Antibody edits at the BRCT domain of Vibrio cholerae DNA ligase

The binder, an antibody Fv, covers a patch of two helices and neighbouring loops on the BRCT domain of DNA ligase from Vibrio cholerae serotype O1. Hydrophobic side chains lie there alongside an aspartate, lysines and other polar residues. All structures and outcomes here are computed predictions, judged at the interface, and none is measured.

Target sequence: AVDSALAGKIVVLTGSFTQLSRNDAKAALQALGAKVTGSVSKNTDIVFAGEAAGSKLAKATELGIQVFDEQALIEFLK

Starting design: VH: EVQLQQSGAELVRPGALVKLSCKASGFTFRDHNVHWVKQRPEQGLEWIGRIILLIDFQIYDPKFQGKASITADTSSNTAYLQLSSLTSEDTAVYYCARGLKLKISNLMDYWGQGTSVTVSS VL: DIQMTQSPASLSVSVGETVTITCRASENIGKDLAWYQQKQGKSPQLLVYAASKLEDGVPSRFSGSGSGTQYSLKINSLQSEDFGNYYCQHSYDDPYVTFGGGTKLEIK

H: and L: mark the binder's heavy and light chains, numbered sequentially along each; residues without a prefix are the target's. Each mutant is compared with the parent, the best design so far.

Mutant 1 is H:p.Ile104Phe + L:p.Tyr96Pro, in CDR-H3 and CDR-L3. Neither old residue keeps a contact with the target. Predicted binding is weaker, and the complex cannot be modelled reliably. Proline restricts the backbone and might distort CDR-L3.

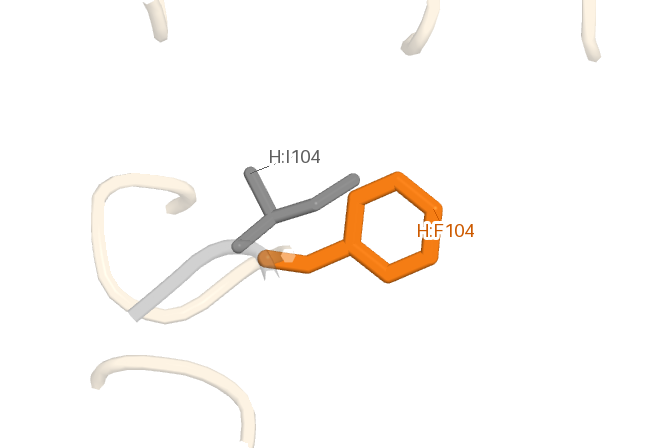
H:p.Ile104Phe, with no target residue near enough to draw; close-ups show old side chains gray, new ones orange and target residues blue. In every panel, a dashed line is a polar contact in that particular model; only those that persist from model to model count as bonds in the text.

Mutant 2 pairs H:p.Ile104Phe with L:p.Asp94Ser, where the aspartate grazes Asn23. The calculation favors it, and it becomes the parent. H:Phe104 stays off the target and L:Ser94 still grazes Asn23, so contacts do not explain the gain. Since phenylalanine is acceptable here, proline is the likelier problem in mutant 1.

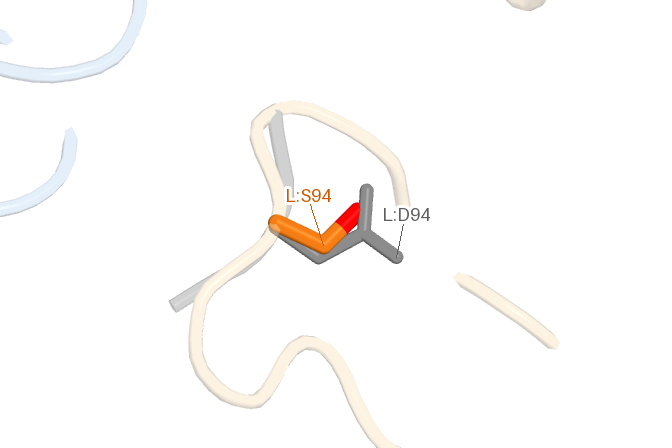
L:p.Asp94Ser, with no target residue within drawing range.

Mutant 3, H:p.Ile55Tyr + H:p.Ile59His, alters CDR-H2. H:Ile55 nestles among Leu20, Ile74, Leu77 and Lys78, while H:Ile59 rests against Ala27. Predicted binding is much weaker. No dependable pose emerges; both replacements bring polar rings to largely hydrophobic surface, and either could fit badly.

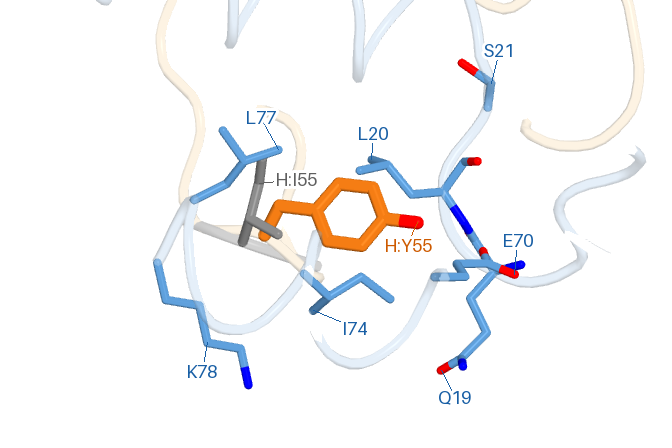
H:p.Ile55Tyr laid onto the parent's pose, with target residues including Leu20, Ile74, Leu77 and Lys78.

Mutant 4 is H:p.Arg30Thr + L:p.Glu55Ala. The CDR-H1 arginine sits near the equally positive Lys78, and the CDR-L2 glutamate has no lasting target contact. The pair is predicted to be helpful and is carried forward. Neither new residue engages the target, and H:Ile55 loses Leu20. Relief of charge repulsion is a plausible reason, though the edits are not tested separately.

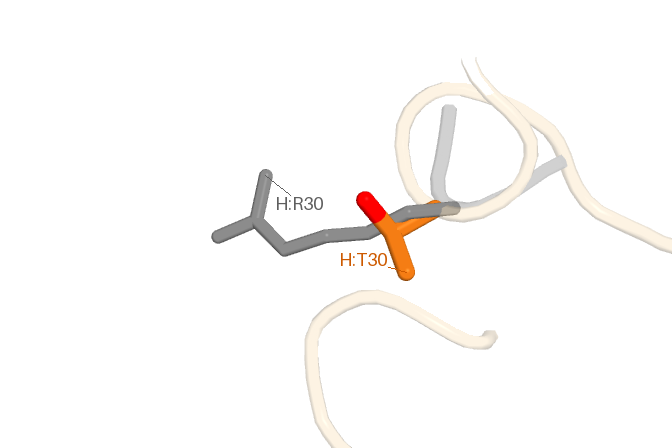
H:p.Arg30Thr, with no target residue close enough to show.

In mutant 5, H:p.Asn33Ser + H:p.Phe57Asp, the asparagine being replaced hydrogen-bonds to Asp24, and the CDR-H2 phenylalanine covers Ala28 and Ala31. The calculation strongly disfavors this and finds no trustworthy pose. Serine may be too short to reach Asp24, and a carboxylate is a poor partner for alanine methyl groups.

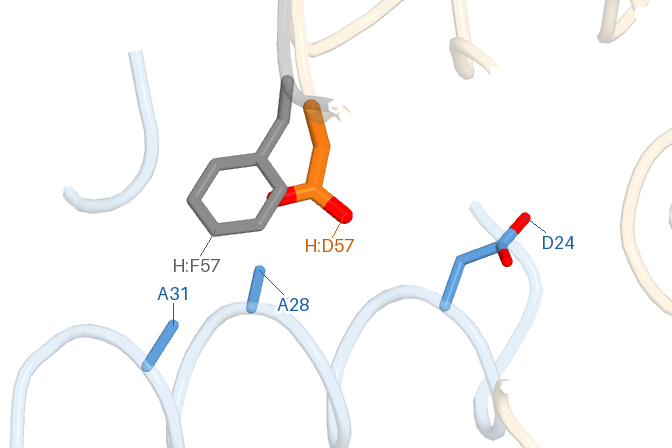
H:p.Phe57Asp overlaid on the parent's pose, beside Asp24, Ala28 and Ala31.

Mutant 6 carries H:p.Ile55Leu + H:p.Leu102Phe. In the parent, H:Ile55 meets Ile74, Leu77 and Lys78, and H:Leu102 of CDR-H3 lies against Thr18 and Gln19. Predicted binding is weaker. H:Leu55 trades Lys78 for Leu20, while H:Phe102 only skims Thr18, Gln19, Ser21 and Asn23. Both remain hydrophobic, so shape may be the difficulty.

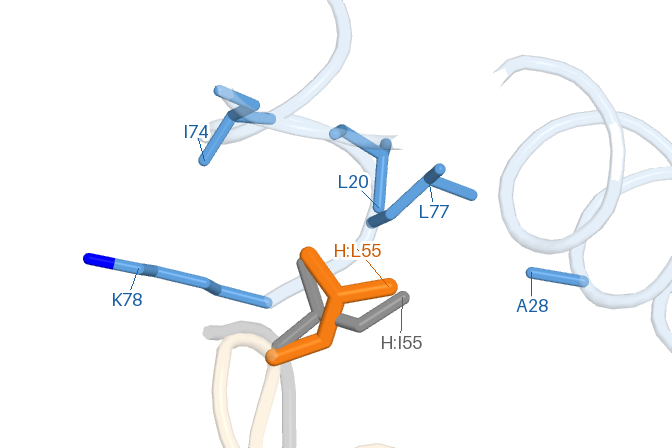
H:p.Ile55Leu with Leu20, Ala28, Ile74, Leu77 and Lys78.

Mutant 7, H:p.Ile52Leu + H:p.Phe57Ala, changes a CDR-H2 residue that leans on Asp24 and the ring over Ala28 and Ala31. It is predicted to be very harmful. H:Leu52 keeps the Asp24 contact, but H:Ala57 no longer reaches the helix, making the lost ring the likelier cause.

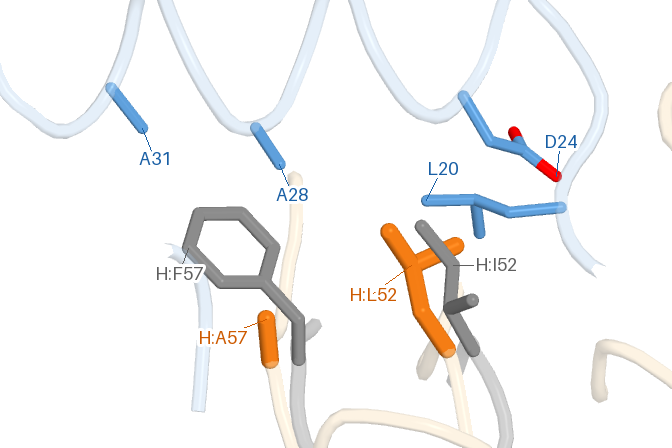
H:p.Ile52Leu + H:p.Phe57Ala near Leu20, Asp24, Ala28 and Ala31.

Mutant 8 is H:p.Leu54Phe + L:p.Ser94Lys. The CDR-H2 leucine fits against Gln19, Leu20 and Ile74, and the serine brushes Asn23. Predicted binding is far weaker. H:Phe54 retains the same partners and L:Lys94 grazes Gln30. New contacts appear elsewhere, but H:Arg50 loses its salt bridge to Asp24 and H:Leu102 leaves Thr18 and Gln19. The larger ring may shift the whole binder.

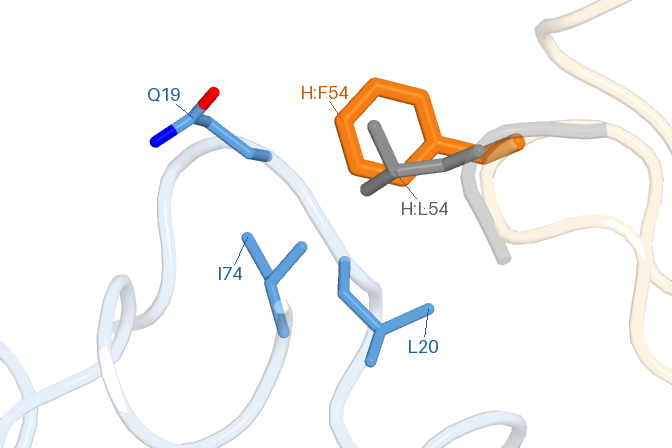
H:p.Leu54Phe beside Gln19, Leu20 and Ile74.

Mutant 9, H:p.Arg50Phe + H:p.Ser105His, replaces the CDR-H2 arginine bridging to Asp24 and a CDR-H3 serine that hydrogen-bonds to Ser21 and Asp24. It is heavily disfavored by the calculation, with the binding mode left uncertain. Phenylalanine cannot pair with a carboxylate, and histidine may crowd the serine's space.

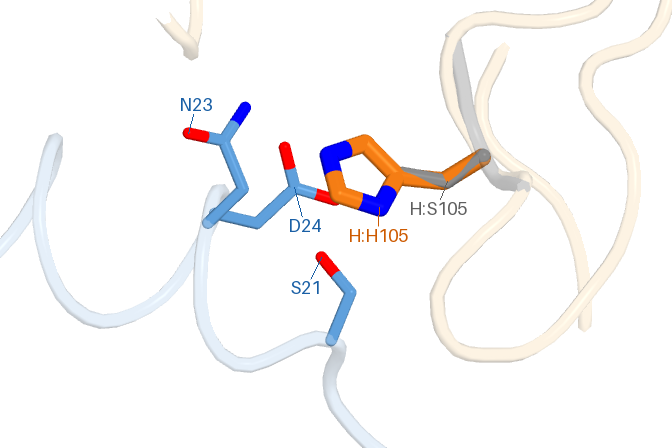
H:p.Ser105His placed on the parent's pose, with Ser21, Asn23 and Asp24.

Mutant 10 is H:p.Leu54Phe + H:p.Asn106Leu, changing the leucine against Gln19, Leu20 and Ile74 and a CDR-H3 asparagine that just reaches Asn23. Predicted binding is much weaker, and no reliable pose results. Two large losses now share H:Phe54, suggesting that the ring is too bulky.

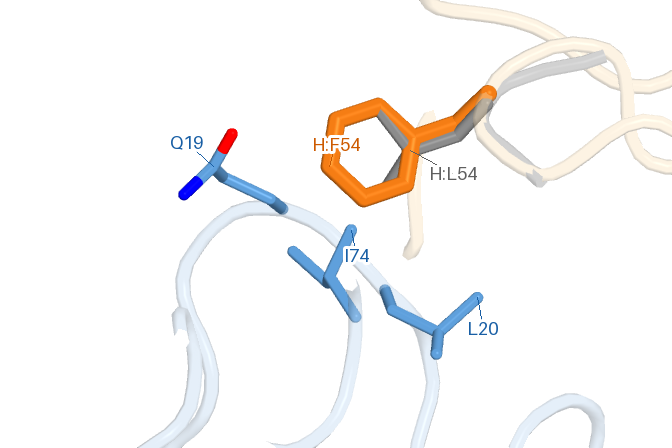
H:p.Leu54Phe superposed on the parent's pose, with Gln19, Leu20 and Ile74.

Mutant 11 is H:p.His32Tyr + H:p.Leu54Ile. The CDR-H1 histidine holds no target contact; the leucine meets Gln19, Leu20 and Ile74. Predicted binding is stronger, and this becomes the parent. H:Ile54 keeps those partners and H:Tyr32 stays off the target. H:Ile55 regains Leu20, while H:Ser105 loses its bond to Ser21. Isoleucine's earlier branching may seat the loop better, although tyrosine could contribute indirectly.

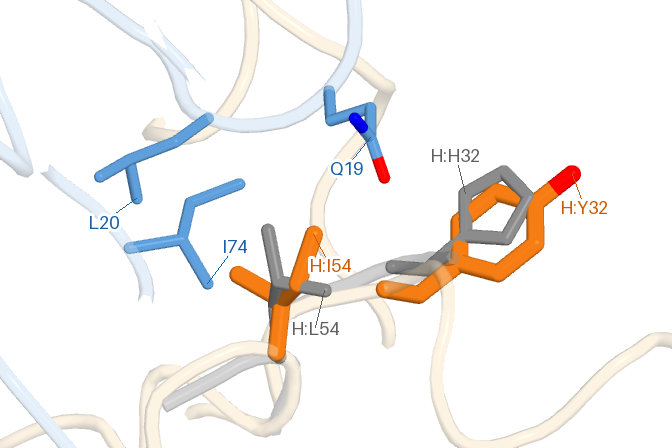
H:p.Leu54Ile + H:p.His32Tyr, with Gln19, Leu20 and Ile74.

Mutant 12, H:p.Ile55Tyr + H:p.Leu102Thr, replaces the isoleucine among Leu20, Ile74, Leu77 and Lys78 and the leucine on Thr18 and Gln19. The calculation disfavors it sharply and cannot place the binder with confidence. The resemblance to mutant 3 points to tyrosine being too large or polar for this site.

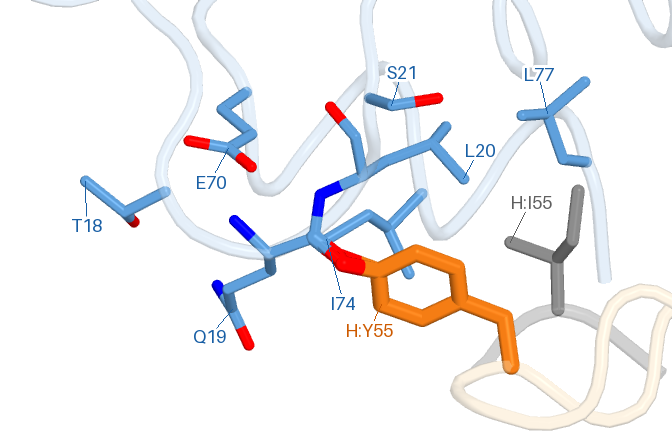
H:p.Ile55Tyr with target residues including Leu20, Ile74 and Leu77.

Mutant 13 is H:p.Arg50His + H:p.Leu102Gln, at the salt bridge to Asp24 and the contact with Thr18 and Gln19. It is predicted to be harmful. H:His50 does not engage the target, H:Gln102 skims Ser21 and Asn23, and H:Ile54 loses Ile74. New hydrogen bonds, from H:Ser105 to Asn23 and L:Asp93 to Gln30, apparently do not compensate.

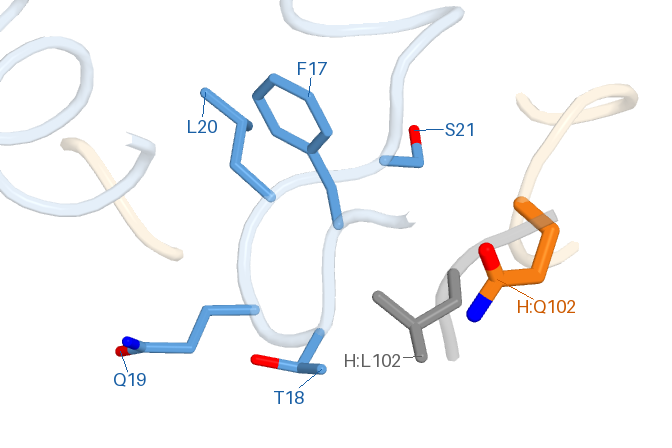
H:p.Leu102Gln beside the target loop from Phe17 to Ser21.

Mutant 14, H:p.Arg50Tyr + H:p.Leu102Arg, changes the same partners of Asp24, Thr18 and Gln19. Predicted binding is far weaker. H:Tyr50 grazes Ala27, and H:Arg102 forms a backbone hydrogen bond with Asn23. H:Ile54 loses Ile74, H:Ser105 loses Asp24, and the L:Asp93 salt bridge to Lys26 breaks. An arginine elsewhere seems no substitute for one facing Asp24.

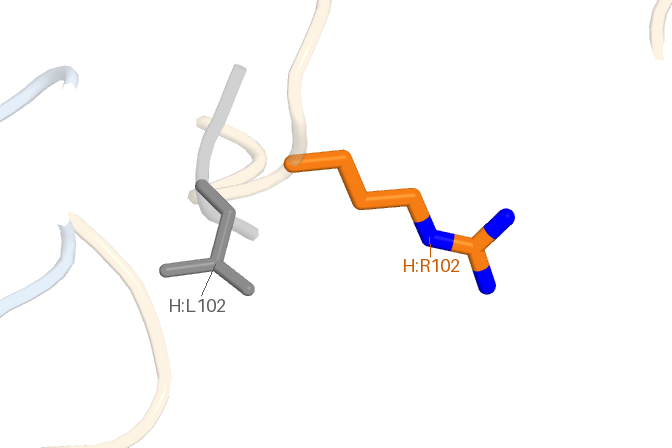
H:p.Leu102Arg, with the parent laid onto the new pose and no target residue near enough to draw.

Mutant 15 is H:p.Ile52Gly + H:p.Phe57Val. The isoleucine leans on Asp24, and the ring spans Ala28, Ala31 and Leu32. The pair is predicted to be very harmful, leaving no credible pose. Shrinking both probably removes too much packing, and glycine may also loosen the loop.

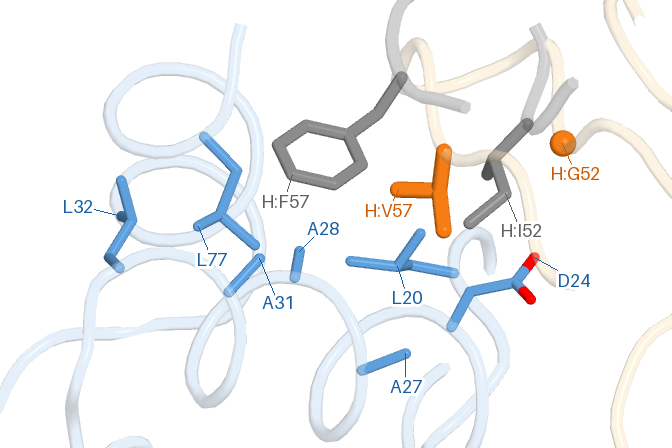
H:p.Phe57Val + H:p.Ile52Gly, with target residues including Asp24, Ala28, Ala31 and Leu32.

Mutant 16, H:p.Leu102Gly + L:p.Ser94Arg, replaces the leucine on Thr18 and Gln19 and the serine brushing Asn23. It is predicted to be harmless, about level with the parent, which stays. H:Gly102 lightly touches Thr18 through Ser21, and L:Arg94 grazes Asn23. H:Ser105 gains a hydrogen bond to Ser21, L:Ser91 a backbone one to Asn23, and H:Phe57 exchanges Leu32 for Ala27, while H:Ile55 loses Leu20 and Lys78. Gains and losses may cancel.

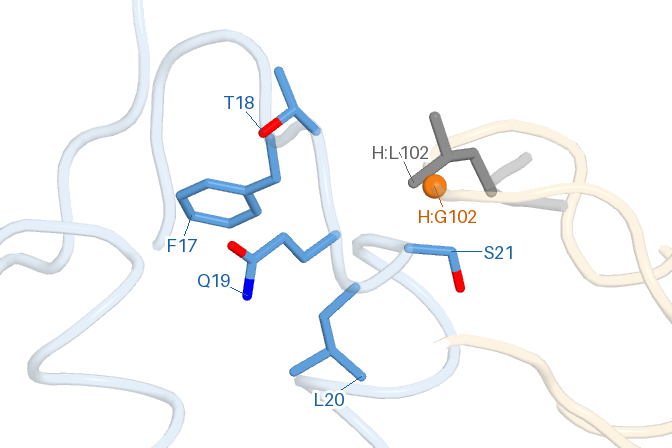
H:p.Leu102Gly with Phe17, Thr18, Gln19, Leu20 and Ser21.

Mutant 17 is H:p.Ile52Leu + H:p.Leu102Asn, where the old residues rest on Asp24 and on Thr18 and Gln19, respectively. The calculation disfavors it. H:Leu52 still meets Asp24, while H:Asn102 only skims Ser21 and Asn23. Lost packing may matter, but glycine's tolerance at H:102 leaves the cause open.

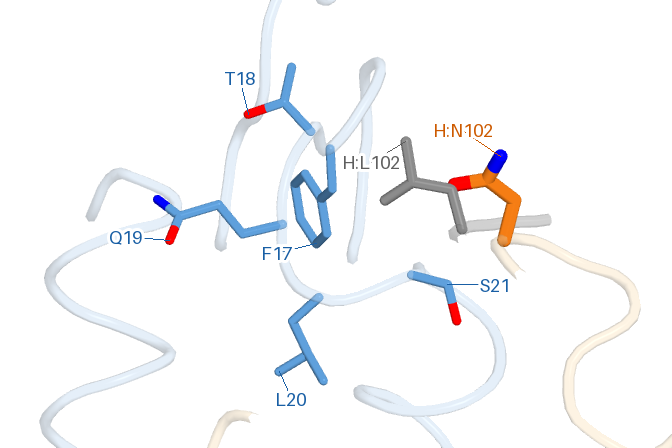
H:p.Leu102Asn next to target residues Phe17 through Ser21.

Mutant 18, H:p.Ile54Asp + H:p.Ile55Phe, changes the two isoleucines that together cover Gln19, Leu20, Ile74, Leu77 and Lys78. Predicted binding is much weaker, and the pose is unresolved. Burying a charge against Leu20 and Ile74 would be costly, and the ring may crowd the site.

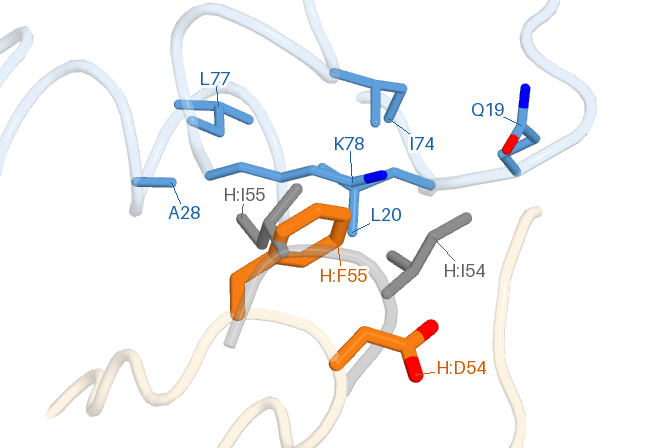
H:p.Ile55Phe + H:p.Ile54Asp, with target residues including Leu20, Ile74, Leu77 and Lys78.

The best design is mutant 11, which carries H:p.Arg30Thr + H:p.His32Tyr + H:p.Leu54Ile + H:p.Ile104Phe + L:p.Glu55Ala + L:p.Asp94Ser. Its predicted binding is far stronger than that of the start, and its interface is modelled confidently.

Final design: VH: EVQLQQSGAELVRPGALVKLSCKASGFTFTDYNVHWVKQRPEQGLEWIGRIILIIDFQIYDPKFQGKASITADTSSNTAYLQLSSLTSEDTAVYYCARGLKLKFSNLMDYWGQGTSVTVSS VL: DIQMTQSPASLSVSVGETVTITCRASENIGKDLAWYQQKQGKSPQLLVYAASKLADGVPSRFSGSGSGTQYSLKINSLQSEDFGNYYCQHSYDSPYVTFGGGTKLEIK

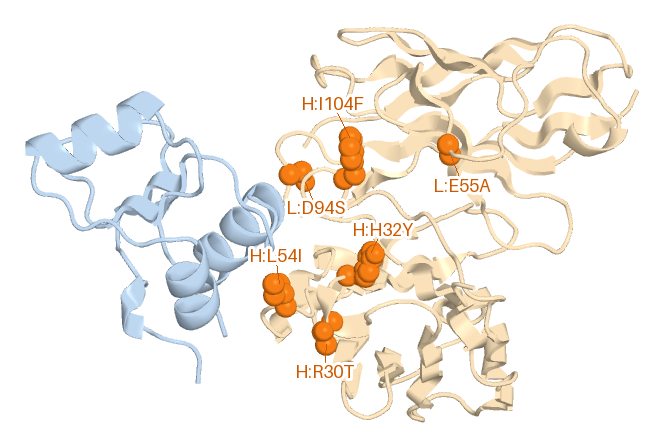
The final complex, with the target pale blue, the binder pale orange and side chains changed from the start as orange spheres.

The predictions favor a hydrophobic CDR-H2 beside a polar anchor, with the caveat that every edit is tested in a pair. Isoleucines at H:54 and H:55 suit the patch around Leu20, Ile74 and Leu77, and H:Phe57 supplies a broad face for Ala28, Ala31 and Leu32. Asp24 is best served by the charge of H:Arg50, hydrogen bonds from H:Asn33 and H:Ser105, and packing from H:Ile52. At the edges, L:Asp93 pairs with Lys26, and H:Ile59 and L:Pro95 cover Ala27. H:102 appears more flexible in its needs, taking leucine or, in one pairing, glycine. The calculation disfavors designs with rings at H:54 or H:55, acids on the hydrophobic patches, a smaller residue at H:57 or no arginine at H:50, and positive charge near Lys78 is probably best avoided.